The target is a lipocalin/cytosolic fatty-acid binding domain-containing protein from Oikopleura dioica.

Target sequence: MVPKEIQNLAATWKQTGQENIDKQLEAAGLGWAKRKIAVNLSTTVTFSFPDDDTFYVDFVTKVMSKKEKFSISKVTKHKNFLDEDVESELFVEDGHLVMVTKGGSPGEIRTVRIVEGDKLTIKTTVVKKNVTGIRTFERQK

Starting antibody Fv, each chain numbered sequentially: VH: EVQLVESGGGLVQPGGSLRLSCAASGFTSDETSINWVRQAPGKGLEWVGFIFTGPDVGTTEYSTSVKGRFTISRDNSKNTLYLQMNSLRAEDTAVYYCARIYTRGGSSFWGQGTLVTVSS VL: DIQMTQSPSSLSASVGDRVTITCRASSSDYYNHWYQQKPGKAPKLLIYDDSKLASGVPSRFSGSGSGTDYTLTISSLQPEDFATYYCQQDFFYTLTFGQGTKLEIK

The two are predicted to dock like this:
């Protein structure tokens, strides 16, 4: 049920870099105070597949943690970081896990998670403004 | 080894101002947040606001109950934080704590609190 | 913002009793923490990240949760456990506490 192409996401990943995150978060509607905090925090993310239809995300910084569960086969109804009702859908494109989130005030958000060996790249795009933020990570043992 | 000590509480009339201090020690530099939390007599805990003390940031956030009236700041040494309280109301009467609440290591650090009484 | 509703607001129990306290959050995306507070003292962390015991906390305390509902359990109440208990979560640097549950000697 979990596509073979994305099974290698299941690991703990520590952030090694970022690019254009302030502008991407601004385009997504995050206020300046929260953006300043976010760009100054090192992130650790853990992905897992606890069953055949669930993508689990554990997001950790020194000042907050968040856990999220997404259905691989169905649309997931949840709240975005602005506390707005949104819907997210997962699929595989070009061997990478893609998430499309709709219904929030920033419009469509597209997130691509790219694994290359022990490196992970997460690209988050605010589609209507064509603004992409990039975070890079290293696989933890 | 982390210690937080509040001071500056006292009696103040409605509409008045008061500045609380939070002396912090034992923190490693820079990537932390310090919260102010208050507790009215006989009531529960209420978050007041926080300051993120990272290397490039003194960014603050506040609860809606105090926004526009209270200001959190730090001095240049980064060892003392302040809560400036203006336009005080009777409902601001509480014990005020400074605290480092979140840590994934299973710890939180709280001061012993300082009492603010707003009374005619 | 996360909204948290704790129940009951108070309860009476005897030493040796099993006690449960519940907390309902408006979102399932955030970790739940539990604090104990005795009169005149600052709160102490008991349970963090839904179910993990804080350092030095006795194993009679446990935390659990599913979806939006979280439970603190004391398996065999001791005299030192009579206190007020709070759940707490944070949403992107904004903190919310439950209203508290006062646990009294019966």

All structures and outcomes here are computed, and none has been confirmed by experiment.

## Variant 1: H:Thr59→Lys + L:Asp50→Val

H:Thr59 in CDR-H2 rests on helix residues Ala33 and Ile37, while L:Asp50 in CDR-L2 forms a salt bridge with Lys67 (H: and L: mark the antibody chains; unprefixed residues are the target's). Predicted affinity decreases sharply, and the model finds no reliable binding mode. Removing the salt bridge or placing lysine near a lysine-rich helix could each be responsible.

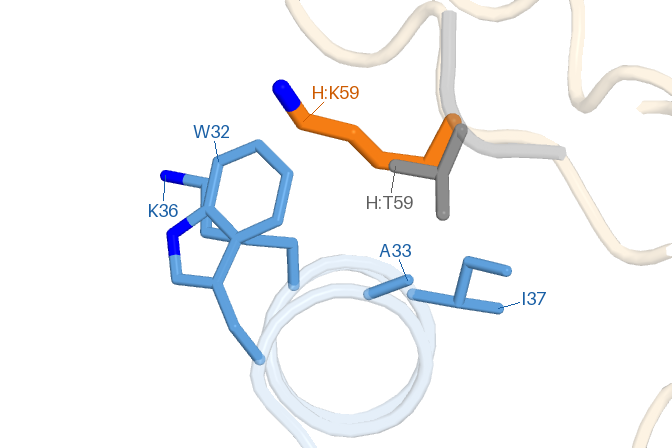
H:Thr59→Lys near Ala33 and Ile37, with the old side chain gray, the new one orange and target residues blue. Dashes in these pictures mark polar contacts in a single prediction; the text follows the consensus of the predictions, so the two can differ.

## Variant 2: L:Asp29→Gln + L:Ala54→Gln

L:Asp29 in CDR-L1 pairs backbones with Lys67 and touches Lys66 and the like-charged Glu68. L:Ala54 makes no lasting contact. This variant outperforms the start in silico and becomes the incumbent.

L:Gln29 keeps the backbone pairing and hydrogen-bonds to Glu68 and the Lys79 backbone, although some CDR-L3 contacts disappear. Turning repulsion into a hydrogen bond probably helps, but the effect is not separated from that of L:Gln54, which stays off the target.

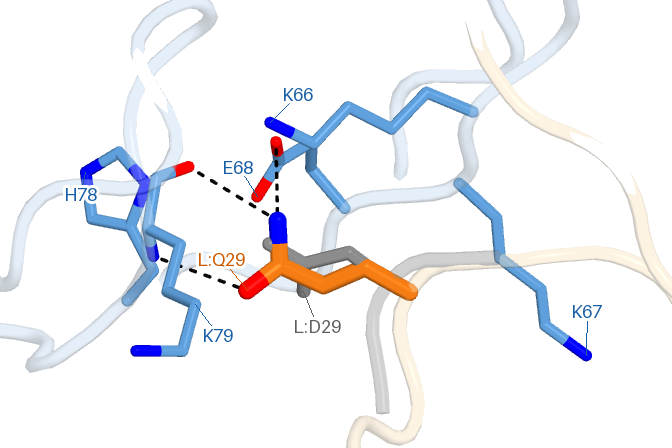
L:Asp29→Gln beside Lys66, Lys67, Glu68 and Lys79.

## Variant 3: L:Asp90→Leu

L:Asp90 in CDR-L3 only grazes Val63, Met64 and Ser65. The modelled interaction gets stronger, so the substitution is kept. Leucine grazes the same residues, leaving the gain unexplained by contacts. Possibly it avoids the cost of shielding a charge from water beside a hydrophobic loop.

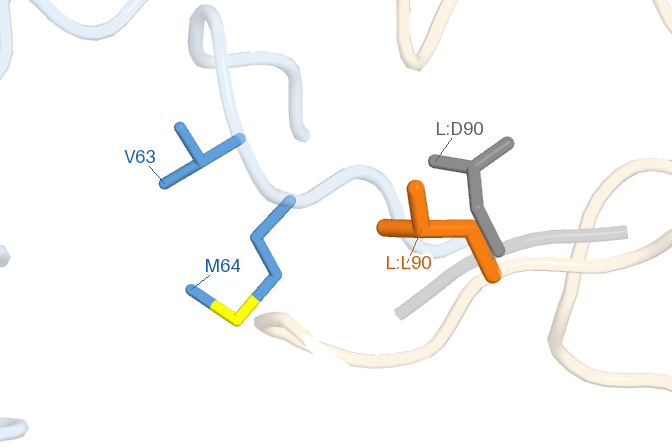
L:Asp90→Leu next to Val63 and Met64.

## Variant 4: H:Phe52→Tyr + H:Asp56→Asn

In CDR-H2, H:Phe52 covers Ile37, Leu41 and Val63, and H:Asp56 brushes Lys36. The variant ranks level with the incumbent, which stays. Tyrosine retains Leu41 and Val63 but loses Ile37, and asparagine leaves the target as H:Val57 meets Lys36. Either aromatic ring seems acceptable on this hydrophobic patch.

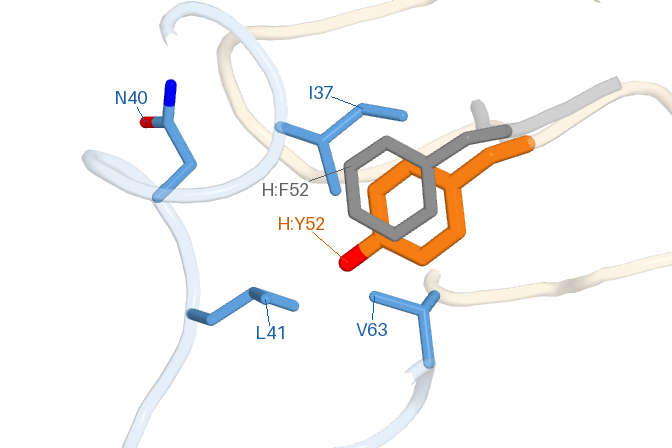
H:Phe52→Tyr among Ile37, Leu41 and Val63.

## Variant 5: L:Tyr93→Arg

L:Tyr93 in CDR-L3 lies against Lys34. With arginine, the design is far less likely to bind, by the model. The new residue touches Ile37 and Val63 and pairs backbones with the latter, but H:Phe50 and H:Phe52 both lose Ile37. It appears to disrupt the aromatic cluster while bringing positive charge toward Lys34.

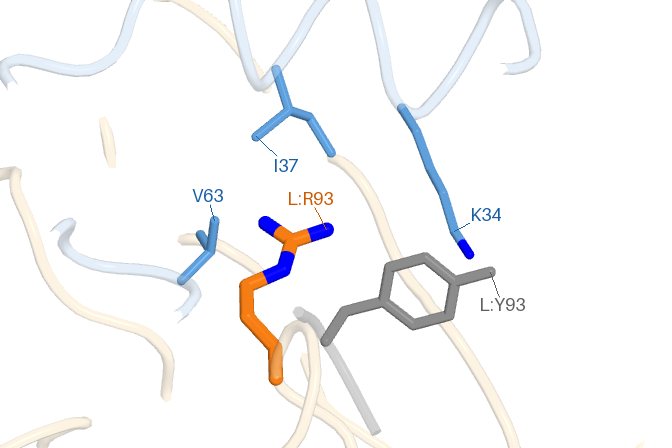
L:Tyr93→Arg with Lys34, Ile37 and Val63.

## Variant 6: H:Thr103→Arg

H:Thr103 in CDR-H3 nestles against loop residues Lys62, Val63 and Met64, with hydrogen bonds involving Thr61 and Ser65. The variant ranks much worse, and no dependable complex emerges. Arginine is probably too long for this snug site, and its charge may conflict with Lys62.

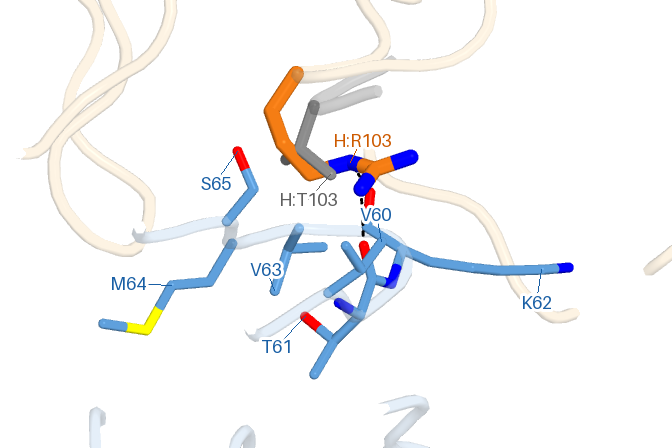
H:Thr103→Arg along the stretch from Val60 to Ser65.

## Variant 7: H:Arg100→Gln + L:Tyr30→Asp

H:Arg100 in CDR-H3 has no persistent target contact. L:Tyr30 in CDR-L1 leans on Lys66 and hydrogen-bonds to Asp83. Predicted affinity decreases.

L:Asp30 exchanges those contacts for a hydrogen bond to Ser65, and L:Gln29 loses its bond to Glu68. The missing tyrosine is the likelier cause, though H:Gln100, also off the target, could alter its loop's shape.

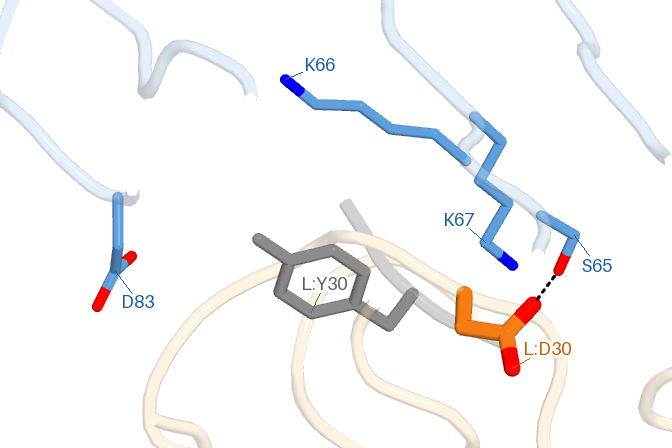
L:Tyr30→Asp near Ser65, Lys66 and Asp83.

## Variant 8: H:Thr103→Asp + H:Arg104→Glu

H:Thr103 sits against the Lys62–Met64 loop, and H:Arg104 forms a salt bridge with Asp58 while touching Val60 and Ser65. The pair underperforms in silico.

H:Asp103 hydrogen-bonds to the Lys62 and Ser65 backbones but gives up Val63 and Met64. H:Glu104 touches Val60 and Lys62, with no bridge to Asp58. Both the lost hydrophobic contact and the lost charge pairing plausibly contribute.

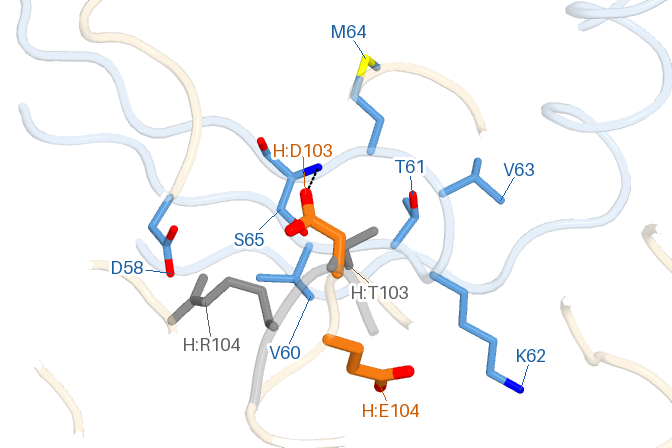
H:Thr103→Asp + H:Arg104→Glu with Asp58 and Val60 through Ser65.

## Variant 9: H:Phe50→Met + L:Phe92→Ile

H:Phe50 in CDR-H2 touches Ile37, and L:Phe92 in CDR-L3 spans Lys34, Ile37 and Met64. Predicted affinity is essentially unchanged, and neither substitution is kept. Methionine loses touch with the target, while isoleucine contacts Met64 and Phe81. These contacts, plus a new one between L:Tyr93 and Val63, may offset the losses.

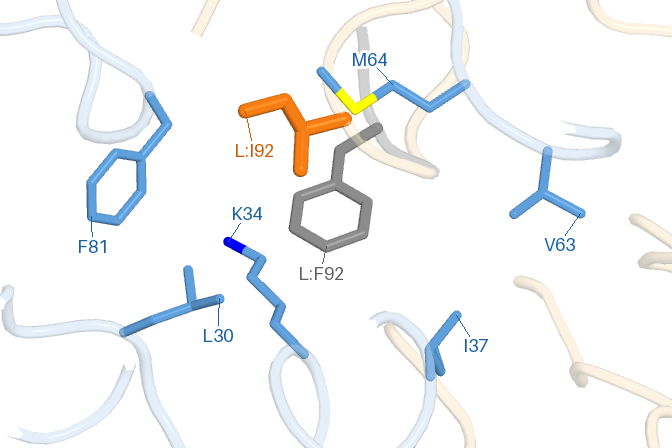
L:Phe92→Ile amid Lys34, Ile37, Met64 and Phe81.

## Variant 10: L:Asp50→Thr

L:Asp50 is the salt-bridge partner of Lys67, on a target strand. The modelled interaction gets much weaker. Neutral threonine makes no stable contact, suggesting that this charge pair is an anchor. Its loss could also suffice to explain variant 1.

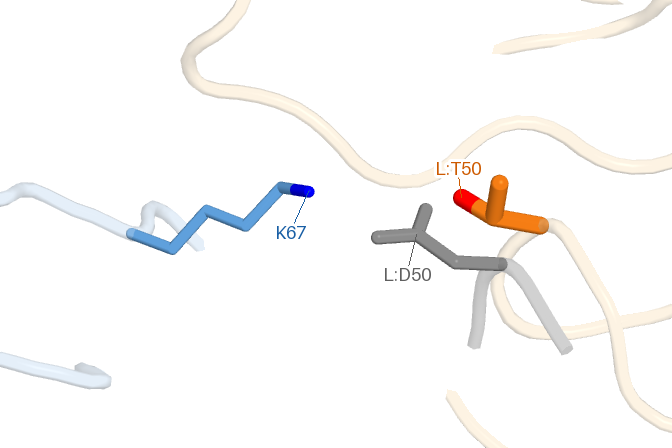
L:Asp50→Thr opposite Lys67.

## Variant 11: H:Ser29→Asp + L:Phe91→Tyr

H:Ser29 in CDR-H1 stands clear of the target, while L:Phe91 in CDR-L3 meets Phe81. The ranking hardly moves, and the incumbent stays. Aspartate just reaches Lys62, and tyrosine touches Met64 and hydrogen-bonds to the Phe81 backbone. H:Arg100 now lies near the like-charged Lys62, which may cancel any benefit.

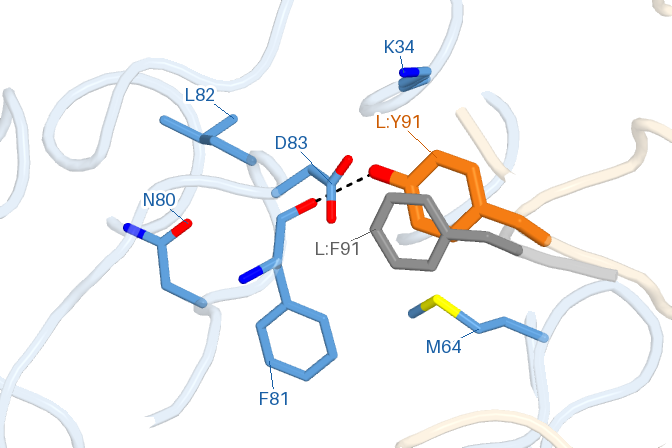
L:Phe91→Tyr near Met64 and Phe81.

## Variant 12: H:Thr59→Ile + L:Tyr31→Glu

H:Thr59 contacts Ala33 and Ile37. L:Tyr31 in CDR-L1 hydrogen-bonds to Tyr56 and Asp58 and lies along Lys67. By the model, this variant is less likely to bind.

Isoleucine keeps the helix contacts and adds Trp32. Glutamate gains a salt bridge to Lys67 and a hydrogen bond to Ser65, but sits close to Asp58. That repulsion and the lost ring may outweigh the gains, although isoleucine could share the blame.

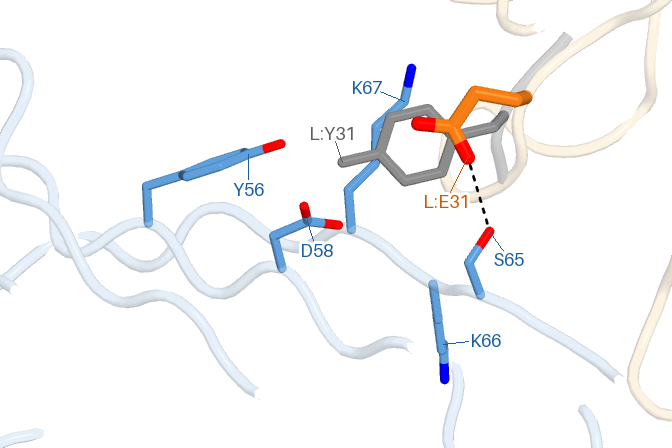
L:Tyr31→Glu among Tyr56, Asp58, Ser65 and Lys67.

## Variant 13: H:Val57→Ile + L:Phe92→Tyr

H:Val57 in CDR-H2 skims Lys36, and L:Phe92 touches Lys34, Ile37 and Met64. The variant matches the incumbent in silico and is not adopted. Isoleucine settles against Lys36 and Asn40, while tyrosine trades Ile37 for a hydrogen bond to the Lys34 backbone. Both sites seem to tolerate conservative changes.

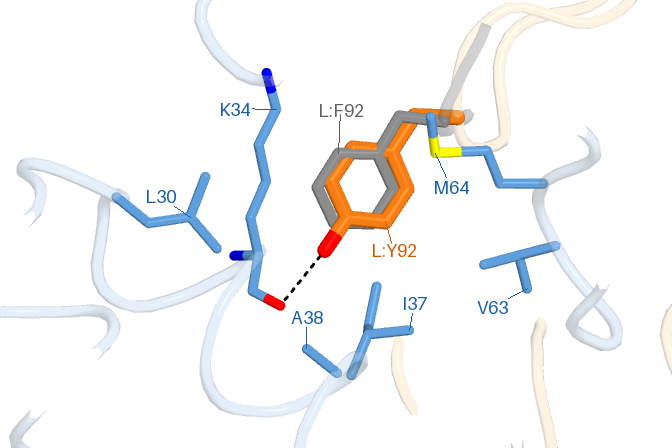
L:Phe92→Tyr beside Lys34, Ile37 and Met64.

## Variant 14: H:Phe52→Gly + H:Thr59→Glu

H:Phe52 covers Ile37, Leu41 and Val63, and H:Thr59 touches Ala33 and Ile37. Predicted affinity decreases steeply. Glycine contacts nothing, glutamate retains only Ile37, and H:Phe50 loses its hold on that residue. Stripping the ring from this patch is probably the main cost, though a charge beside Ile37 may add to it.

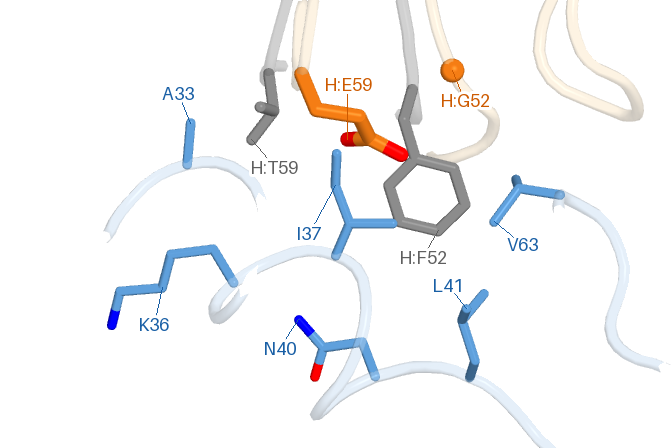
H:Phe52→Gly + H:Thr59→Glu facing Ala33, Ile37, Leu41 and Val63.

## Variant 15: H:Thr103→Val + L:Tyr31→Trp

H:Thr103 hydrogen-bonds to the Thr61 backbone and touches Lys62 through Met64. L:Tyr31 bonds to Tyr56 and Asp58 and contacts Lys67. The variant ranks better and becomes the incumbent.

Valine fits against Val63, Met64 and Ser65, and tryptophan lies over Ser65 and Lys67, hydrogen-bonding to the serine. H:Arg104 also bonds to Ser65, and L:Leu90 now rests on Met64. Better nonpolar packing seems to outweigh the lost hydrogen bonds, but neither substitution can be credited alone.

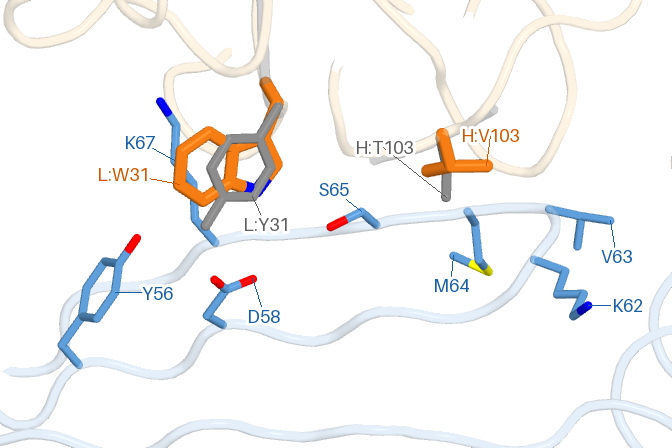
H:Thr103→Val + L:Tyr31→Trp with Asp58, Val63, Met64, Ser65 and Lys67.

## Variant 16: H:Val103→Tyr

H:Val103 contacts Val63, Met64 and Ser65. The modelled interaction gets weaker. Tyrosine touches Lys62 through Met64 and hydrogen-bonds to the Val63 backbone, but it leaves Ser65, and L:Leu90 loses Met64. As with arginine, the side chain is probably too bulky.

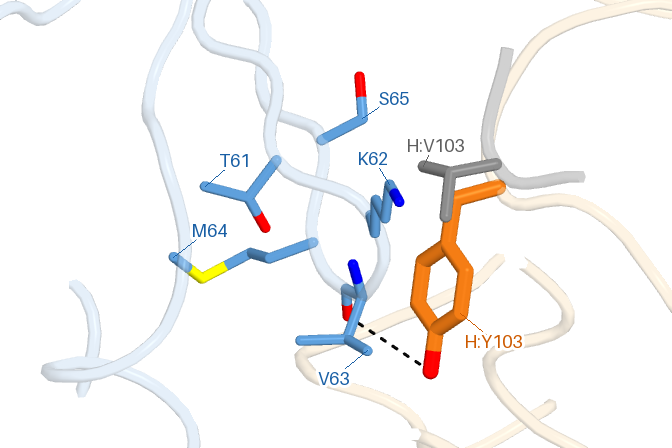
H:Val103→Tyr against Lys62, Val63 and Met64.

## What the target wants

Variant 15 is the best design overall, carrying H:Thr103→Val + L:Asp29→Gln + L:Tyr31→Trp + L:Ala54→Gln + L:Asp90→Leu. It ranks far better than the start, with a confidently predicted interface.

Final sequences: VH: EVQLVESGGGLVQPGGSLRLSCAASGFTSDETSINWVRQAPGKGLEWVGFIFTGPDVGTTEYSTSVKGRFTISRDNSKNTLYLQMNSLRAEDTAVYYCARIYVRGGSSFWGQGTLVTVSS VL: DIQMTQSPSSLSASVGDRVTITCRASSSQYWNHWYQQKPGKAPKLLIYDDSKLQSGVPSRFSGSGSGTDYTLTISSLQPEDFATYYCQQLFFYTLTFGQGTKLEIK

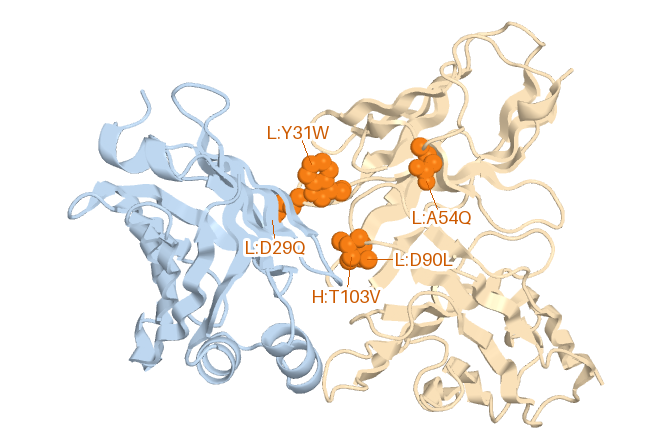
The final complex, with the target pale blue, the binder pale orange and side chains that differ from the start as orange spheres.

The predictions favor a hydrophobic center flanked by matched charges. Aromatic rings at H:52 and L:93 suit the region around Ile37 and Val63, while compact valine at H:103 and leucine at L:90 suit the Val63–Met64 loop. Along the strands, the model prefers aspartate at L:50 for Lys67 and, less certainly, arginine at H:104 for Asp58. Evidence from paired substitutions also supports neutral glutamine at L:29 beside Glu68 and aromatics at L:30 and L:31. H:50, H:57, L:91 and L:92 appear more forgiving.

By these predictions, avoid removing the Lys67 salt bridge or the H:52 ring, putting bulk at H:103 or arginine at L:93, and placing acidic residues near Asp58 or Glu68.